Student: What is the target, and where does the binder sit?

Tutor: It is an MmcQ-like protein from Alistipes indistinctus. The site spans strands and neighbouring loops, where an 87-residue helical minibinder is modelled. All structures and binding outcomes here are computational predictions, not measurements.

Student: The target sequence is MDILELREYCLALPLAEETTPFDEMTLVYKVAGKMFLLTDMADFRWINVKCDPDRAVELRDRYAEVKEGYHMNKRHWNTVDMAGNLPEPLIREWILDSYRLVVNSLPRAKRETLLRLLEEDKT

The starting binder, our first parent sequence, is SMTLKEYFLVAFALVKVLLEDRYLNSEDEEVRRKAKKGLKLLEMIGKEAKEFWEEEDVIYAAIGALGNVAVNMLPKEDNEIIDRIMN

Predicted complex (target, then binder):
């Protein structure tokens, strides 16, 4: 998965927005003002994704490419090495999991709307 | 012990003061250039943190960005001061 494929996937998620809030090269993807993915477009070698805390520890134990969140809350975020041997479908699953975690934290009306839109757009 | 928001405010103020000093007082043109760029980055970081002040994840990322500004835009001796004060 390259940076263009990542961007396409993230922006296809319902109401996802892309910003560069900290410098020109740090991409941040948000839904309803909440971050679900960060990366560096200058040297696309990693992504930060939100993860259930227990699952985050399991993934770090299972995959050499998964580390504690770089510059993020290490309880809730993992850093994924994009230059490793991870299957692309697995990375897509983790991005979607991060998006769902953020959406599940939203007030009921927004949560239900976004989850319905996500189900309609599934591929 | 400091809260996450208190840590951000102290770190932001410290990095800002050091950048301003280098921009105004350094005899090294490259040091002044980096300091000026660092101050522009701090403005962006401050704006994002202010807009999303209640978003803990944003404050975590903003602290990381402050660290990157310090490492990339300030001399080593300034980074040693930051480390001593913040740790």
């Amino acid at each position: 998965m390259d940076i263009l494929e990542l961007r396409e996937y993230c922006l296809a998620l319902p109401l996802a927005e892309e910003t560069t809030p900290f410098d020109e090269m740090t991409l941040v993807y948000k839904v309803a003002g909440k971050m679900f993915l960060l990366t560096d477009m200058a040297d696309f070698r990693w992504i930060n994704v939100k993860c259930d805390p227990d699952r985050a520890v399991e993934l770090r134990d299972r995959y050499a490419e998964v580390k504690e969140g770089y510059h993020m809350n290490k309880r809730h975020w993992n850093t994924v090495d994009m230059a490793g041997n991870l299957p692309e479908p697995l990375i897509r699953e983790w991005i979607l999991d991060s998006y769902r975690l953020v959406v599940n934290s939203l007030p009921r009306a927004k949560r239900e709307t976004l989850l319905r839109l996500l189900e309609e757009d599934k591929t | 012990s400091m809260t996450l928001k208190e840590y951000f405010l102290v770190a932001f103020a410290l990095v800002k003061v050091l950048l301003e000093d280098r921009y105004l007082n350094s005899e090294d043109e490259e040091v002044r250039r980096k300091a000026k760029k660092g101050l522009k980055l701090l403005e962006m970081i401050g704006k994002e943190a202010k807009e999303f002040w209640e978003e803990e994840d944003v404050i975590y990322a903003a602290i990381g960005a402050l660290g990157n500004v310090a490492v990339n835009m300030l001399p080593k001796e300034d980074n040693e001061i930051i480390d001593r004060i913040m740790n």

What happens with binder isoleucine 45 to threonine and glutamate 55 to aspartate?

Tutor: Ile45 rests on target Phe22, and Glu55 forms a salt bridge with target Lys34. The variant ranks higher and becomes the parent sequence. Both interactions survive with smaller side chains, so the contacts don't explain the gain.

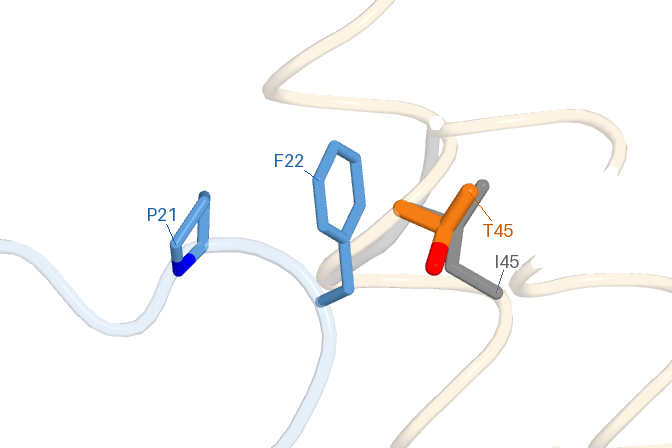
Isoleucine 45 to threonine near Pro21 and Phe22, with the old side chain gray, the new one orange and target residues blue. Throughout, dashed lines are the polar contacts of just the one model drawn; the text follows the consensus of the predictions, so the two can differ.

Student: And alanine 61 to leucine?

Tutor: Ala61, in the binder's third helix, touches target Phe22 and Met72. The predicted effect is strongly negative. Leucine also reaches target Met35 and Leu38, but probably crowds a space suited to a methyl group.

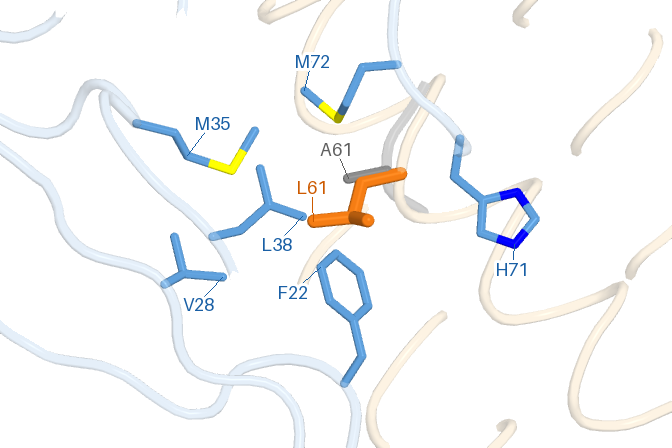
Alanine 61 to leucine among target Phe22, Met35, Leu38 and Met72.

Student: What about valine 58 to methionine with glycine 64 to histidine?

Tutor: Val58 lies against target Met35, while Gly64 grazes target His71. This variant ranks lower. Met58 adds target Pro21 and Lys30, and His64 hydrogen-bonds to target Asp40 and the Tyr70 backbone. However, the binder shifts and its Glu48 loses a salt bridge to Lys30, which may outweigh those gains.

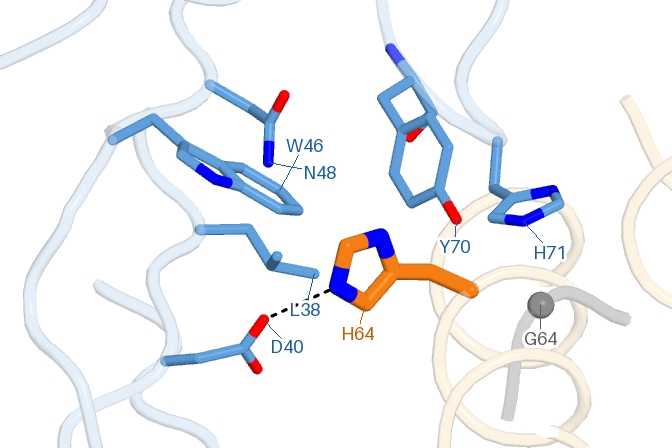
Glycine 64 to histidine near target Leu38, Asp40, Tyr70 and His71.

Student: Aspartate 55 to tyrosine with alanine 61 to histidine?

Tutor: Asp55 pairs with target Lys34, and Ala61 meets target Phe22 and Met72. The variant is predicted to bind much more weakly. Tyr55 and His61 hydrogen-bond to the backbones of target Met35 and His71, respectively, but the salt bridge disappears. That loss or crowding at 61 could be responsible.

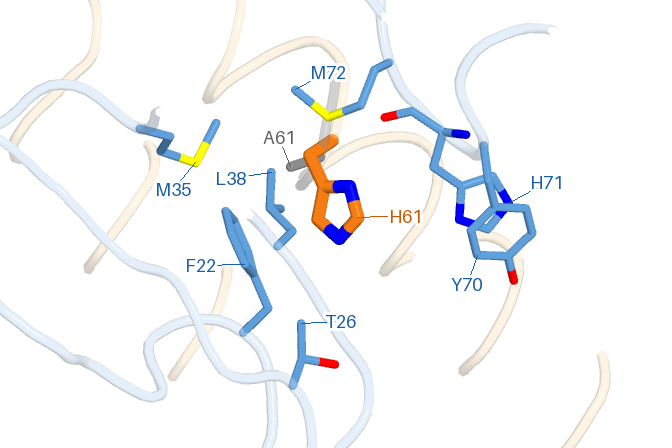
Alanine 61 to histidine among target Phe22, Leu38, His71 and Met72.

Student: How does aspartate 57 to phenylalanine fare?

Tutor: Asp57, in the third helix, bridges to target Lys50, hydrogen-bonds to target Trp77, and nestles against that ring and Met72. The substitution is predicted to be highly deleterious. No reliable placement emerges, plausibly because a bulky nonpolar ring can replace neither polar interaction.

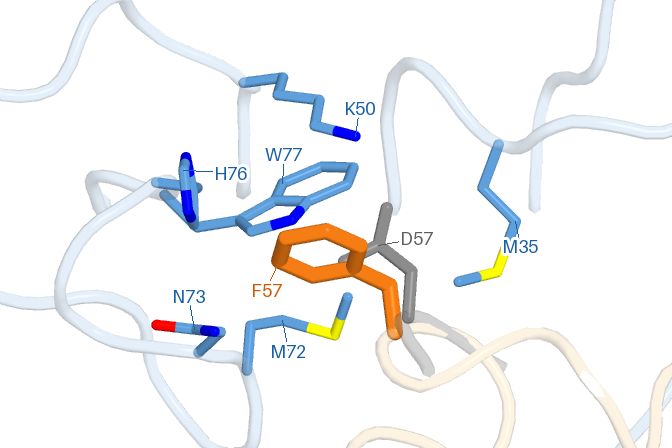
Aspartate 57 to phenylalanine, overlaid on the parent pose near target Lys50, Met72 and Trp77.

Student: Aspartate 55 to histidine with glutamate 56 to arginine?

Tutor: Asp55 has its bridge to target Lys34, while Glu56 has no consistent partner. The pair ranks far lower, and the binder's position becomes uncertain. Removing acids and adding a positive charge near that lysine probably spoils the electrostatic match.

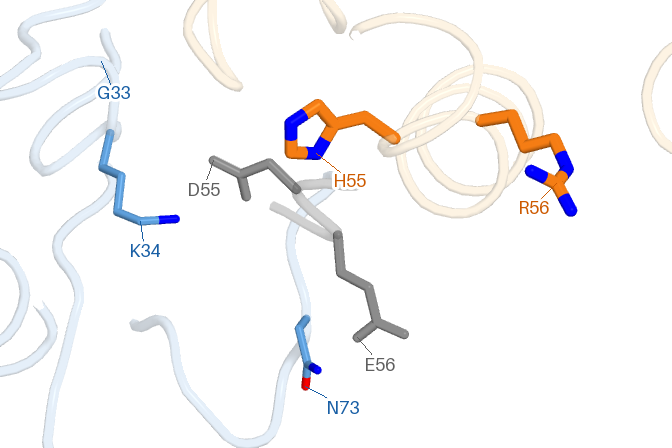
Aspartate 55 to histidine and glutamate 56 to arginine, overlaid on the parent pose near target Gly33, Lys34 and Asn73.

Student: Methionine 44 to serine with threonine 45 to valine?

Tutor: These second-helix residues touch target Asp23 and Phe22, respectively. The predicted effect is negative. Val45 keeps Phe22, but Ser44 only skims target Pro21 and Phe22. Lost packing may be the cost, though neither substitution appears alone.

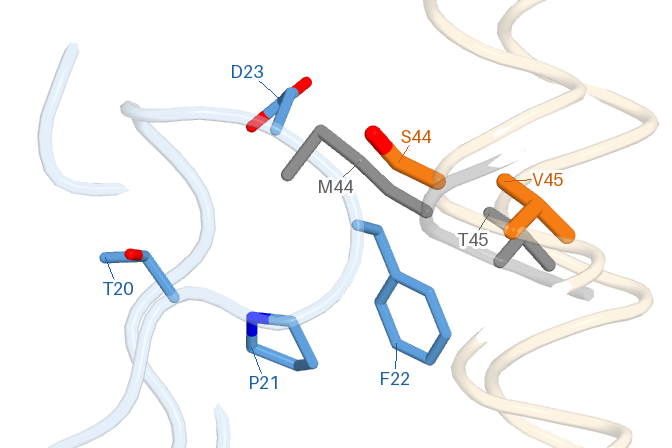
Methionine 44 to serine and threonine 45 to valine beside target Pro21, Phe22 and Asp23.

Student: Leucine 41 to glutamate with aspartate 57 to glutamate?

Tutor: Leu41 leans on target Asp23, and Asp57 engages target Lys50, Met72 and Trp77. Together the substitutions are predicted to destabilize the complex greatly. Glu57 keeps the polar bonds but loses Met72, while Glu41 brings negative charge close to Asp23. Repulsion, extra length at 57, or both may be at fault.

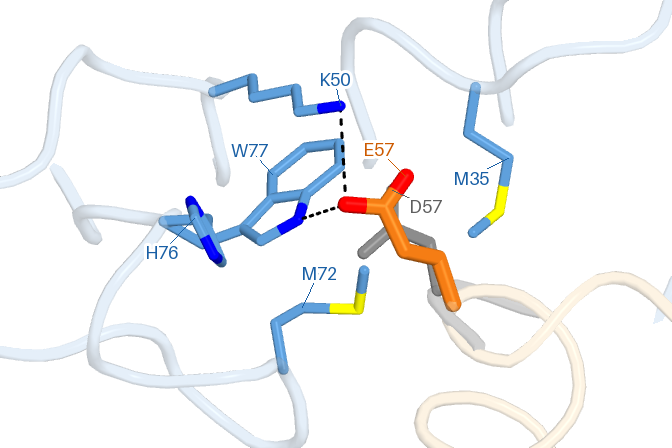
Aspartate 57 to glutamate near target Lys50, Met72 and Trp77.

Student: Glutamate 48 to leucine with alanine 61 to serine?

Tutor: Glu48, in the second helix, lies along target Pro21 and Phe22 and bridges to Lys30. Ala61 touches target Phe22 and Met72. This ranks far lower, with no dependable binding arrangement. Leucine cannot pair with the lysine, and serine's hydroxyl may dislike its nonpolar surroundings.

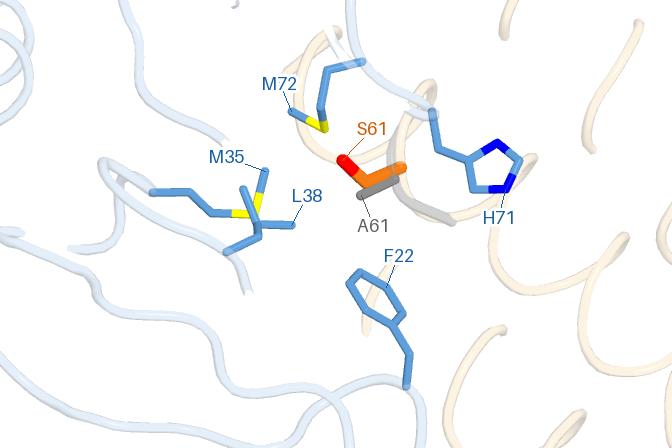
Alanine 61 to serine, overlaid on the parent pose near target Phe22, Met35 and Met72.

Student: What does phenylalanine 8 to tyrosine do?

Tutor: Phe8, in the first helix, makes no lasting target contact. The substitution is predicted to be beneficial and joins the parent sequence. Tyr8 makes none either, so interface contacts offer no explanation.

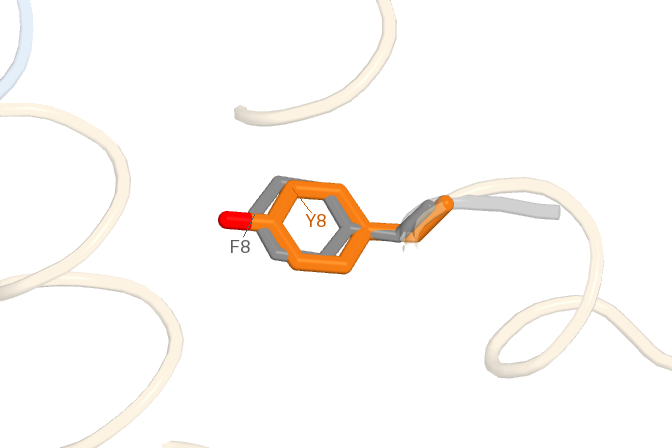
Phenylalanine 8 to tyrosine, with no target residue close enough to draw.

Student: And glutamate 48 to aspartate?

Tutor: Glu48 contacts target Pro21, Phe22 and Lys30. The variant is predicted to bind far more weakly. Asp48 holds none of them, and binder Leu41 loses target Asp23. The charge is unchanged, so the shorter chain apparently lacks the reach.

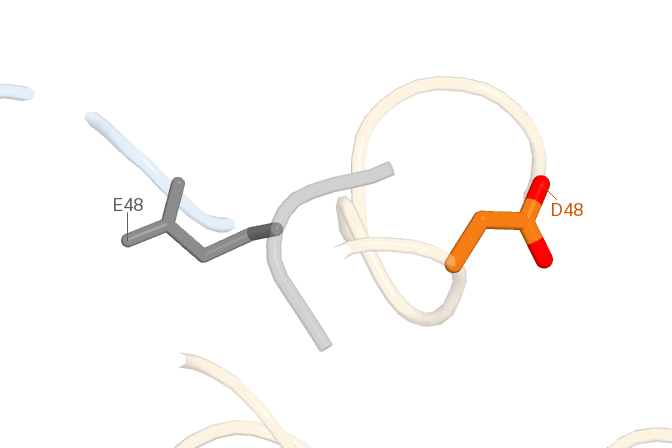
Glutamate 48 to aspartate, with the parent overlaid on the new pose and no target residue close enough to draw.

Student: Leucine 41 to threonine with phenylalanine 52 to asparagine?

Tutor: Leu41 rests on target Asp23, while Phe52, in a loop, brushes target Lys30 and Gly33. The predicted effect is positive, and both substitutions enter the parent sequence. The new residues keep those partners. Nearby, binder Lys40 bridges to target Glu24, Met44 gains target Phe22, and Thr45 hydrogen-bonds to its backbone, although Thr45 and binder Ala65 stop packing against it. A better fit along this target loop may explain the gain, but neither substitution can be credited alone.

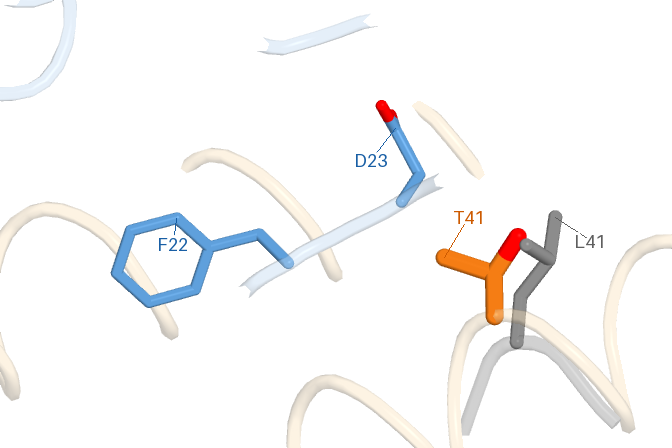
Leucine 41 to threonine beside target Phe22 and Asp23.

Student: Glutamate 48 to leucine with aspartate 57 to leucine?

Tutor: These acids pair with target Lys30 and Lys50, respectively. The variant ranks far lower and has no trustworthy pose, presumably because both lysines lose their partners.

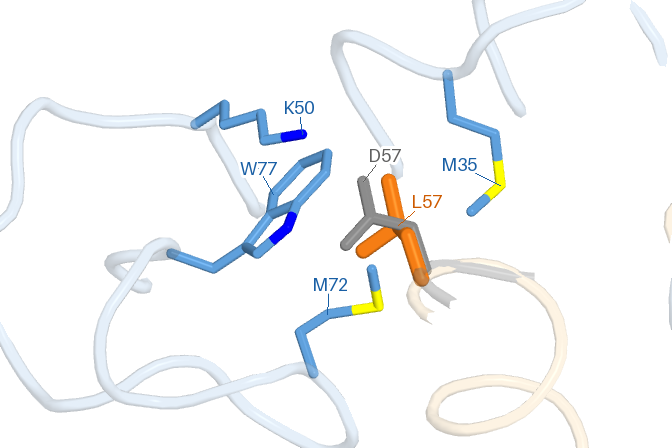
Aspartate 57 to leucine, overlaid on the parent pose near target Lys50, Met72 and Trp77.

Student: Tyrosine 60 to glycine?

Tutor: Tyr60, in the third helix, covers target Met72 and Asn73. Its replacement is predicted to be strongly deleterious. Gly60 scarcely reaches target His71 and Met72, binder Asn68 loses hydrogen bonds to target Tyr70 and His71, and the Lys40 bridge disappears. Removing the ring likely costs packing, and glycine may also loosen the helix.

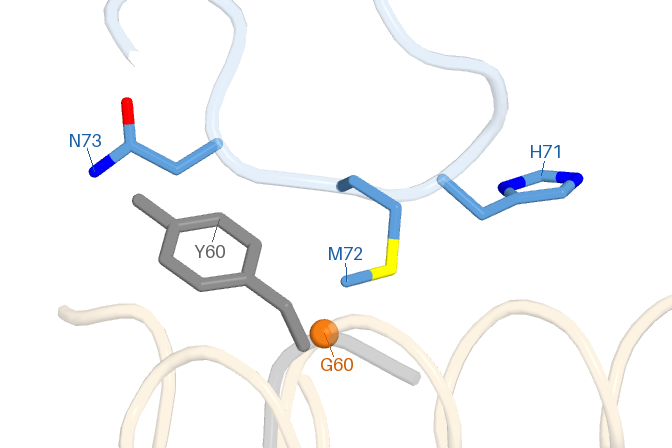
Tyrosine 60 to glycine beside target His71, Met72 and Asn73.

Student: What about glutamate 48 to leucine alone?

Tutor: Glu48 combines packing on target Pro21 and Phe22 with its Lys30 bridge. The predicted effect is strongly negative. Leucine retains the packing but loses the bridge, and binder Lys40, Thr41 and Thr45 lose their earlier interactions with the target loop. With the aspartate result, this suggests that both charge and length matter.

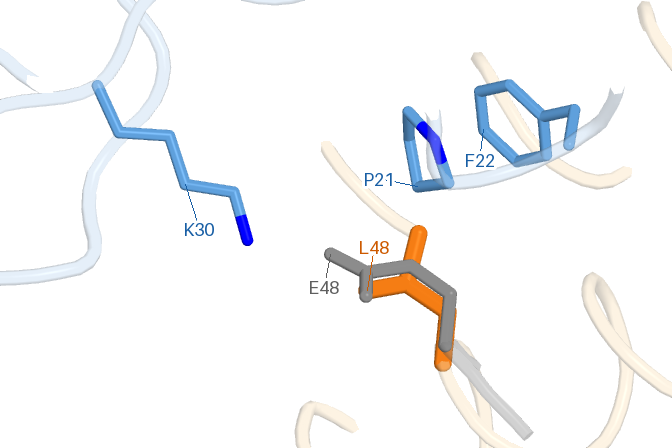
Glutamate 48 to leucine near target Pro21, Phe22 and Lys30.

Student: Aspartate 55 to serine with aspartate 57 to asparagine?

Tutor: They bridge to target Lys34 and Lys50, respectively. The pair is predicted to destabilize the complex severely. Ser55 has no steady partner, and Asn57 keeps target Met72 and Trp77, hydrogen bond included, but no salt bridge. Similar shape seems unable to compensate for the missing charges.

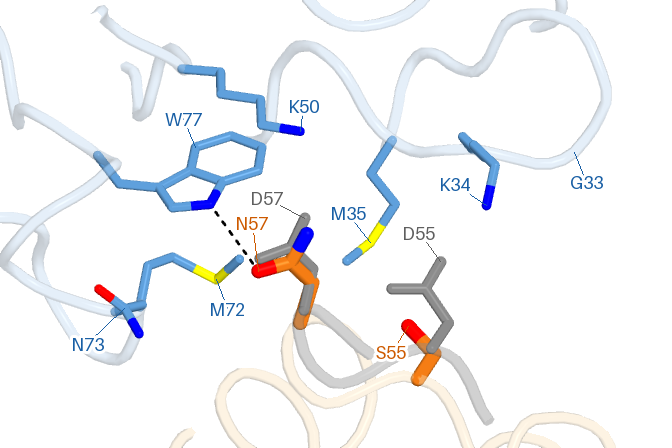
Aspartate 55 to serine and aspartate 57 to asparagine near target Lys34, Lys50 and Trp77.

Student: Asparagine 52 to isoleucine with aspartate 57 to tryptophan?

Tutor: Asn52 lightly touches target Lys30 and Gly33, while Asp57 holds target Lys50, Met72 and Trp77. The variant ranks far lower and finds no convincing placement. As with phenylalanine, an uncharged ring at 57 is the likely problem, though Ile52 may contribute.

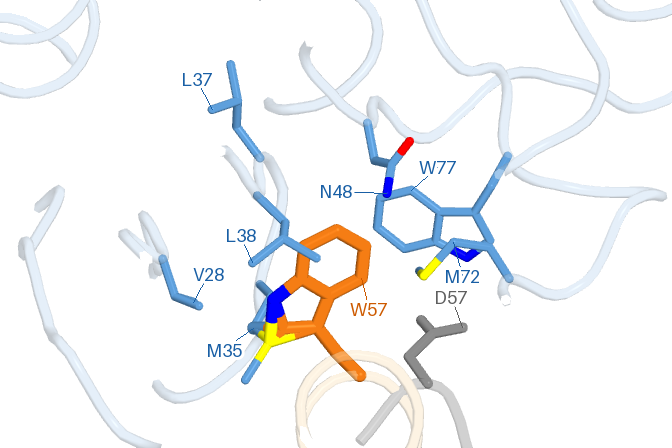
Aspartate 57 to tryptophan, overlaid on the parent pose near target Met35, Met72 and Trp77.

Student: Which design is best overall?

Tutor: The one carrying Tyr8, Thr41, Thr45, Asn52 and Asp55. It ranks far higher than the start, with a confidently predicted interface.

Its sequence is SMTLKEYYLVAFALVKVLLEDRYLNSEDEEVRRKAKKGLKTLEMTGKEAKENWEDEDVIYAAIGALGNVAVNMLPKEDNEIIDRIMN

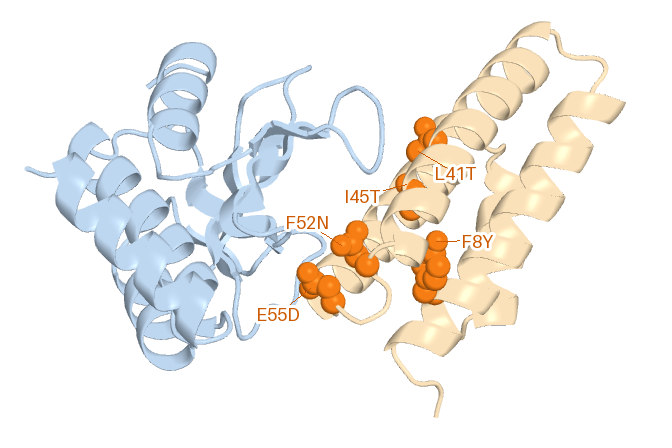
The final complex, with the target pale blue, the binder pale orange and side chains that differ from the start as orange spheres.

Student: So what does this target want from a binder?

Tutor: The predictions favor acids facing its lysines: glutamate at 48 for Lys30, aspartate at 57 for Lys50 and Trp77, and, on evidence from paired substitutions only, an acid at 55 for Lys34. They favor tyrosine at 60 over target Met72 and Asn73, a small alanine at 61 against Phe22, and valine at 58 beside Met35. In the best model, binder Lys40, Thr41, Met44 and Thr45 fit the target loop from Phe22 to Glu24, while Asn68 bonds to target Tyr70 and His71.

They disfavor neutralizing those acids, shortening 48, enlarging 61, stripping the ring from 60 and, less certainly, placing an acid beside target Asp23. Added contacts do not reliably help when they come with crowding or a lost salt bridge.